Researcher: The target is an HTH lacI-type domain-containing protein from Brachybacterium, with this sequence: MQRKPIRRPTIATMAGDLGVSPATVSYALNDKPGVSPALRERILAHAREVGWVPNFGAKALRLGLTGNIGLVLVRDPEEISREPYYSSVTAGIESATSASGYELLLRFVEGGTAAELDVYRSWAENRRVDGVVLLDLSVDDPRPRALEELGMPFAVLGDHGGDERFVKVVTPESSDAQILVDHVLACGYDACIQLTGPMRYGHETRRADLLRELCAEAGLRHVLAEAPYTIAGGTQAFSRIGDLDGARAAVIASSDLIALGALREIRSRGIDVPRQMGVISWDDSLIAEVAAPAITALDRAPFLKGRCAGELLARLVRNEVEAGTASASGPSTLVPRESTGPR

The starting minibinder is: SLEEYLDQFNRDILIMKIKQSINIMQQMKDEGFGNLDEDDLVPEGKVSLKDFLAPYEGMSDEEMDEYFANFDEEDAKAFALETLQYMIKMLQ

The predicted pose of the binder on its target:
């Protein structure tokens, strides 16, 4: 049998060759704990044998290209739980930009909107990107004006709630809220406990207003507490509301980590999920799927939304889009799991 | 499968998932919930949960980016798979 050419050695191929995990190889090469001296020497000897060197070329390629479409994600401890949504949106944007001959330049920043604006200024000055996608726009958001002053084309993903006619992909917030309330009613819960994310975000305020209105129309009791997007945030927000004197309530959490924190607190109180209380996440994720009990979640099709935004931006940078163009995104799908159910 | 799920993501997105999953596991550890017990018998060729998380304790986001800077897409996918497996174990 003729041998295939030897591939360039990587951490992954060496892990396969040696029958060890990628972390084991990485930690041995970087002198990290958790690898026995004997195994470390085996790994180092194998690396020498196959001629492994650090892949500095991948770093250079990642950083060095012009003609990119840009996306800035603000890193904030309170934003960590939105990662499943953001990773899927980002993948959708990348798929669309790759199909259009562009590369996606992704940046994470700390320091909030000010740090994000600094990236846009640097990108404009250095011509690093041809346009950007903006997520999570709010009324009076400074980013659109700053980008206009820089001459940087941009497309918005989401409804900003203002009168400006941005080039945008519209998300179905009303439909999403209706899906969740319909499910709460179908399961026979008598109250909705809404655990929002930080209310400085327009989408959180919009969701709060929508659930308040829909619950009132449906005759459901509605109470609300604000949380950061963290496990501890969900636990503490639920604790501020409590069990509503034993009412059969459904918790609707803005993220999977808020839902997980609430679920932990509900169960620590001896409250049965789903029979006594339900738990719902506004975002679907691996955590929602594998938690015990598995968490009912709304699949908002973030990959498709990202693809729509990337396609719209690619057309915009090519001057193929009229000012104020709005594109619809597809509907969301409820994924029922173990955390909600009938009496 | 996890492997099929991860196939849709490029290197940069895979690194984002690794970093976020590590941060989530650190939150679970800090809150004292999840399956936090270390395996008493760590299989040959694997790192304990404690030792898996140890290098990232106290790292800045920039320091994590530096650690993963040499990962190509194949490395990132393999490491993401392993990272998610630890997180799933903690959640069950």

Modeller: Every structure and binding outcome here is a prediction, and none has been measured.

Researcher: What is the net effect of threonine in place of Ile24, in the binder's second helix?

Modeller: No net effect is predicted, so the starting design remains the incumbent. Isoleucine rests against the target's Leu257 and Ile287, while the smaller threonine only grazes them and Ile231. Contacts appear elsewhere, including a salt bridge from binder Asp12 to target Arg62, and may offset the looser fit.

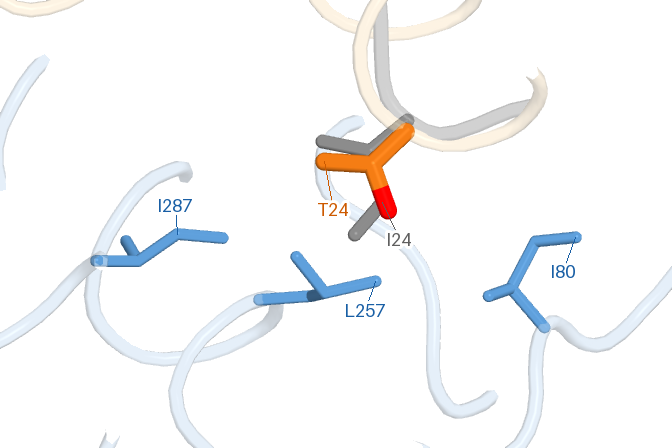
Threonine in place of Ile24 near Ile80, Leu257 and Ile287, with the old side chain gray, the new one orange and target residues blue. Only one of the repeated predictions is pictured each time, with dashes for its possible hydrogen bonds; the discussion ignores those that don't recur across predictions.

Researcher: How does aspartate in place of Glu44, in a binder loop, compare with the incumbent?

Modeller: It outperforms it in the predictions and becomes the incumbent. The side chain shortens and keeps its charge, but neither version holds a lasting contact with the target. Binder Asp65 gains a salt bridge to target Arg75, so the benefit may be indirect.

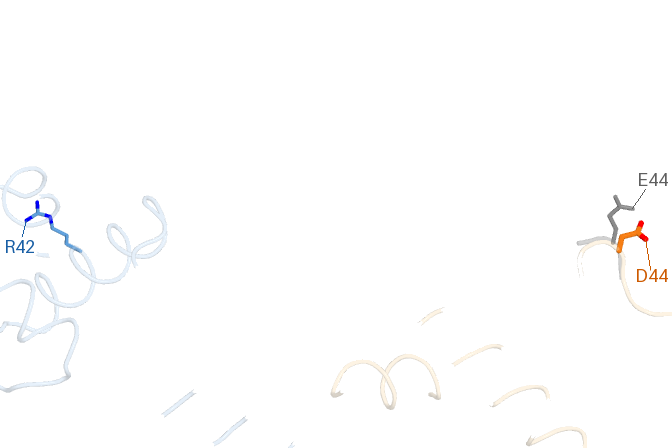
Aspartate in place of Glu44, with the target's Arg42.

Researcher: Give a verdict on arginine in place of Lys17 with asparagine in place of Gln20, both in the second helix.

Modeller: Looser, as modelled, so both are dropped. Lysine forms a salt bridge with the target's Glu83 and a hydrogen bond with Ser87. Arginine, despite having the same charge, keeps only the hydrogen bond. Asparagine touches Glu83 as glutamine does, while binder Met16 loses target Leu73. The bulkier arginine may fit poorly, but this round cannot separate the mutations.

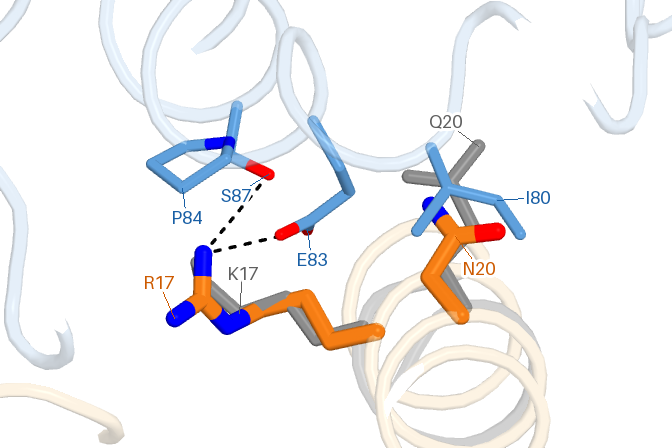
Arginine in place of Lys17 and asparagine in place of Gln20, with the target's Ile80, Glu83, Pro84 and Ser87.

Researcher: What happens with threonine in place of Ile24 plus alanine in place of Glu31, at the end of that helix?

Modeller: Predicted binding improves, and both are carried forward. Threonine again makes only glancing contact. Alanine gives up glutamate's contacts with the target's Ile231 and Ala232 but keeps the backbone hydrogen bond to Arg264, and binder Asp61 loses some contact with target Arg75. Removing a charge beside nonpolar residues might help, though the alanine is never tested alone.

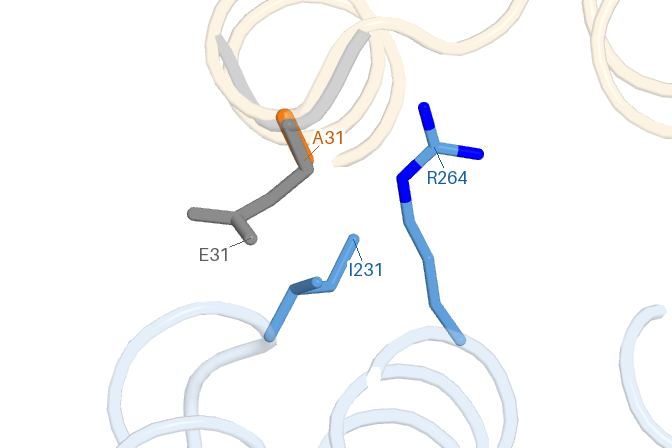
Alanine in place of Glu31, with the target's Ile231 and Arg264 and the old binder laid onto the new pose.

Researcher: What is the net effect of asparagine in place of Gln20 by itself?

Modeller: None is computed, and the incumbent stays. Both amides lie against the target's Ile80 and Glu83, so the shorter one seems sufficient. That casts suspicion on the arginine in the earlier pairing, although the background has since changed.

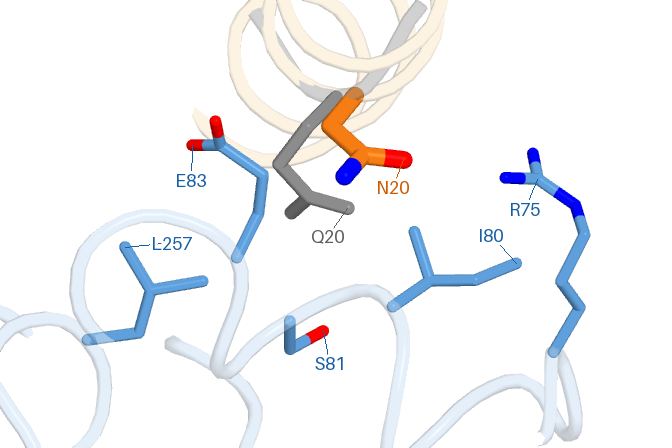
Asparagine in place of Gln20, with the target's Arg75, Ile80, Ser81, Glu83 and Leu257.

Researcher: How does tryptophan in place of Gln92, the binder's C-terminal residue, compare?

Modeller: It falls short of the incumbent in predicted affinity. Glutamine brushes the target's Val290, whereas tryptophan finds no stable partner. The binder shifts, and although its Asp61 regains contact with target Arg75, its Leu91 loses Val290. The large ring may be unsettling the nonpolar packing next door.

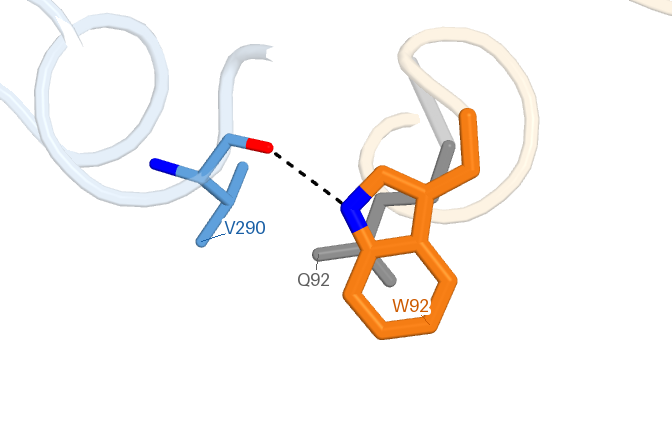
Tryptophan in place of Gln92, with the target's Val290.

Researcher: Tighter, looser or the same with proline in place of Ala31 and tyrosine in place of Leu91, in the fifth helix?

Modeller: Much looser, by prediction, so neither is kept. In the incumbent, Ala31 hydrogen-bonds through its backbone to the target's Arg264, and Leu91 nestles among Leu260, Ile287 and Val290. The variant cannot be placed reliably on the target. Proline could distort the helix end, and tyrosine could be too large and polar for that patch. Either might be responsible.

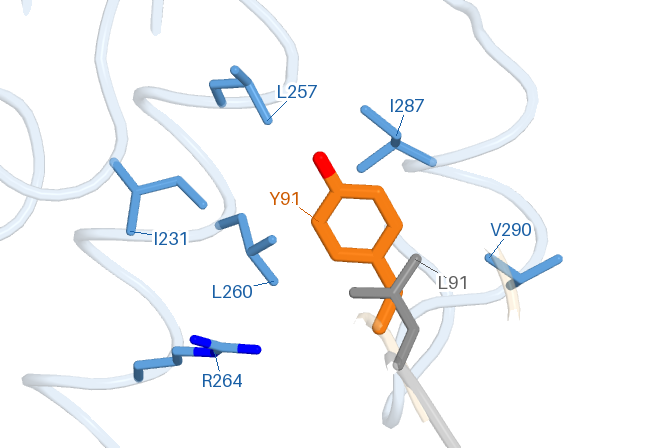
Tyrosine in place of Leu91, with target residues including Leu260, Arg264, Ile287 and Val290.

Researcher: What happens with methionine in place of Lys17 and proline in place of loop residue Val42?

Modeller: Nothing much in the predictions, so the incumbent stands. Methionine still leans on the target's Ser87 but lacks lysine's hydrogen bond to it, which suggests that bond is dispensable. Neither residue at binder position 42 engages the target consistently, and binder Asn70 picks up target Phe56.

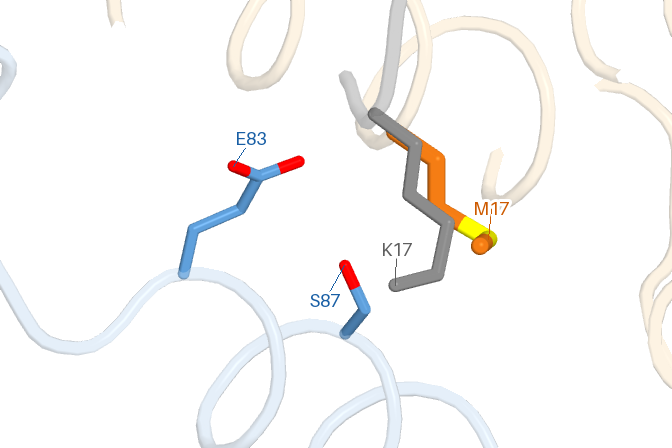
Methionine in place of Lys17, with the target's Glu83 and Ser87.

Researcher: What is the net effect of phenylalanine in place of Tyr67, in the fourth helix?

Modeller: No net change is expected, and tyrosine stays. Removing the hydroxyl costs a hydrogen bond to the target's Ser26, while the ring still meets Tyr27, Asn30 and Lys32. That hydrogen bond apparently contributes little.

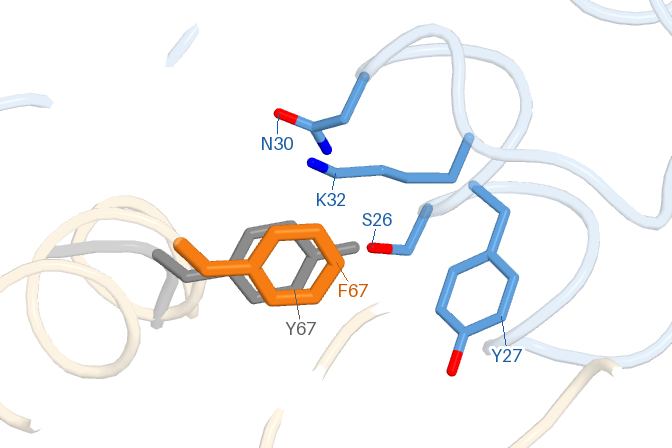
Phenylalanine in place of Tyr67, with the target's Ser26, Tyr27, Asn30 and Lys32.

Researcher: How does serine in place of Asp75 with methionine in place of Phe79, both in the fifth helix, compare?

Modeller: It closely matches the incumbent in modelled affinity and is not adopted. Aspartate hydrogen-bonds to the target's Thr10 and the backbone of Ile11 and Ala12, and phenylalanine lies against Pro22, Ala23 and Tyr27. Neither replacement keeps a regular contact. Since so much goes at no apparent cost, the target's N-terminal region probably adds little to the hold.

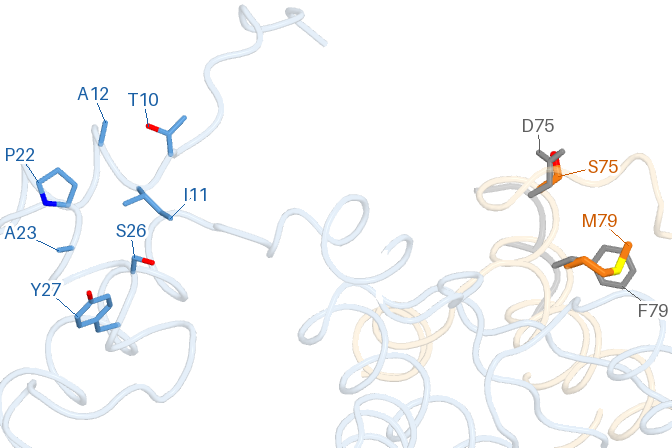
Serine in place of Asp75 and methionine in place of Phe79, with target residues including Thr10, Ile11, Pro22 and Tyr27.

Researcher: Give a verdict on methionine in place of Lys17 together with asparagine in place of Gln20.

Modeller: Tighter, as predicted here, and this becomes the incumbent. Methionine again rests on the target's Ser87 without lysine's hydrogen bond. Position 20 leaves Ile80 and Glu83, its asparagine now hydrogen-bonding to Arg75 and touching Arg82. Binder Asp61 also closes up to Arg75 and gains a backbone hydrogen bond to target Glu110. Neither asparagine alone nor methionine with the loop proline helps, so the gain seems to need the combination, perhaps because it lets the polar contacts rearrange.

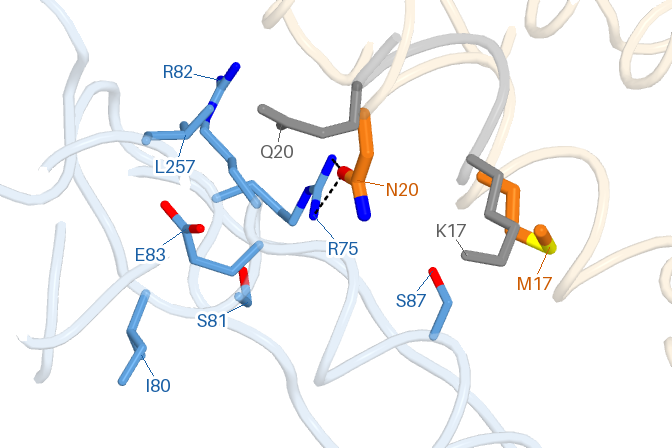
Methionine in place of Lys17 and asparagine in place of Gln20, with target residues including Arg75, Arg82, Glu83 and Ser87.

Researcher: What happens with asparagine in place of Gly32, just past the second helix?

Modeller: Predicted binding gets much weaker, so glycine stays. Its backbone hydrogen-bonds to the target's Arg264, while asparagine holds no persistent contact. Glycine allows backbone angles that most residues find costly, and this turn may depend on that freedom to meet the arginine.

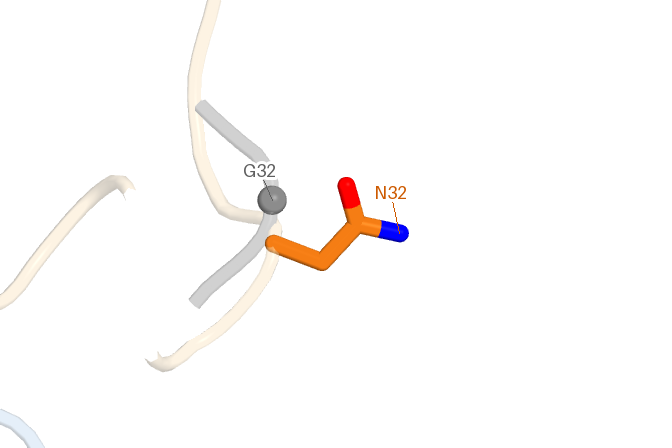
Asparagine in place of Gly32, with the old binder laid onto the new pose and no target residue near enough to draw.

Researcher: What is the net effect of tyrosine in place of Asn23, in the second helix?

Modeller: The predictions show none, and asparagine is retained. It only skims the target's Arg75 and Arg82, whereas tyrosine settles against Arg82. Aromatic rings often pair well with arginine, but this added contact brings no evident benefit.

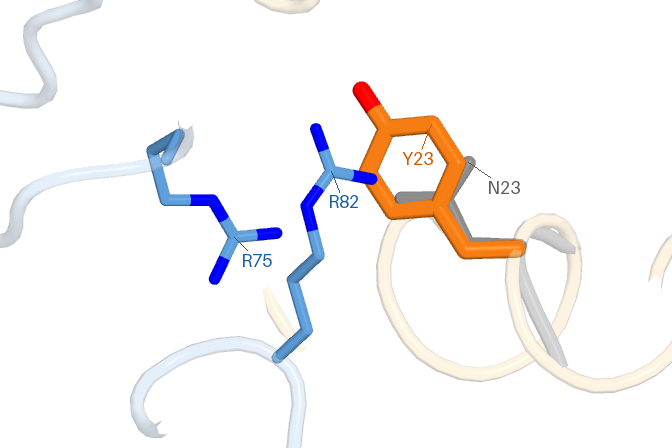
Tyrosine in place of Asn23, with the target's Arg75 and Arg82 and the old binder laid onto the new pose.

Researcher: How does asparagine in place of Phe33, in the loop after that helix, compare?

Modeller: It falls far short in predicted affinity and is dropped. Phenylalanine covers the target's Leu260 and lies against Arg264, while the variant has no dependable bound arrangement. A small polar amide presumably cannot replace that broad nonpolar surface.

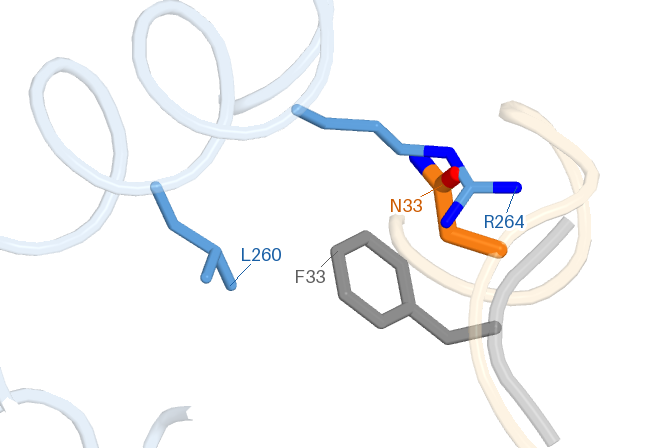
Asparagine in place of Phe33, with the target's Leu260 and Arg264 and the variant laid onto the earlier design's pose.

Researcher: Which design comes out best overall?

Modeller: The one with methionine in place of Lys17, asparagine in place of Gln20, threonine in place of Ile24, alanine in place of Glu31 and aspartate in place of Glu44. It is predicted to bind far better than the start, with a confidently modelled interface. Its sequence is: SLEEYLDQFNRDILIMMIKNSINTMQQMKDAGFGNLDEDDLVPDGKVSLKDFLAPYEGMSDEEMDEYFANFDEEDAKAFALETLQYMIKMLQ

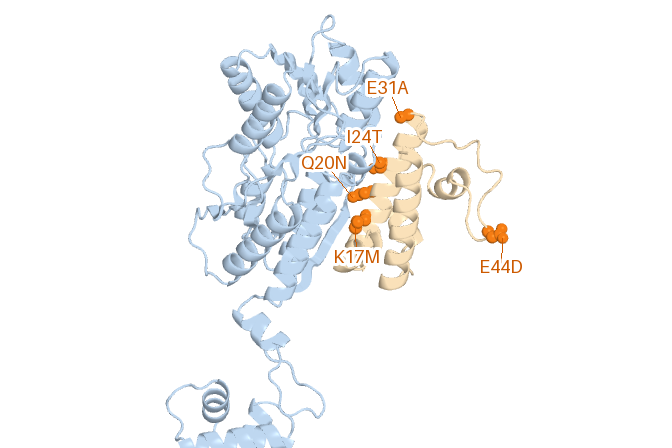
The whole final complex, with the target pale blue, the binder pale orange and side chains that differ from the start as orange spheres.

Researcher: What does this target want from a binder?

Modeller: The predictions favor nonpolar cover for the target's Leu260, Leu286, Ile287 and Val290, supplied by binder Met28, Phe33, Leu84, Ile88 and Leu91. Beside these, alanine at binder position 31 and glycine at 32 offer backbone hydrogen bonds to target Arg264, and binder Gln27 bonds to the backbone of target Ile231.

Along the target helix bearing Ser87, Thr90 and Ala91, the favored design places nonpolar Phe9, Ile13, Met16 and Met17, though only position 17 is varied. Target Arg75 takes polar partners: a short amide at binder position 20, favored together with Met17, and the acidic Asp61.

The predictions argue against asparagine at binder position 32 or 33, tryptophan at 92, and the pairings of Pro31 with Tyr91 and Arg17 with Asn20. They give little reason to pursue contacts with the target's N-terminal region.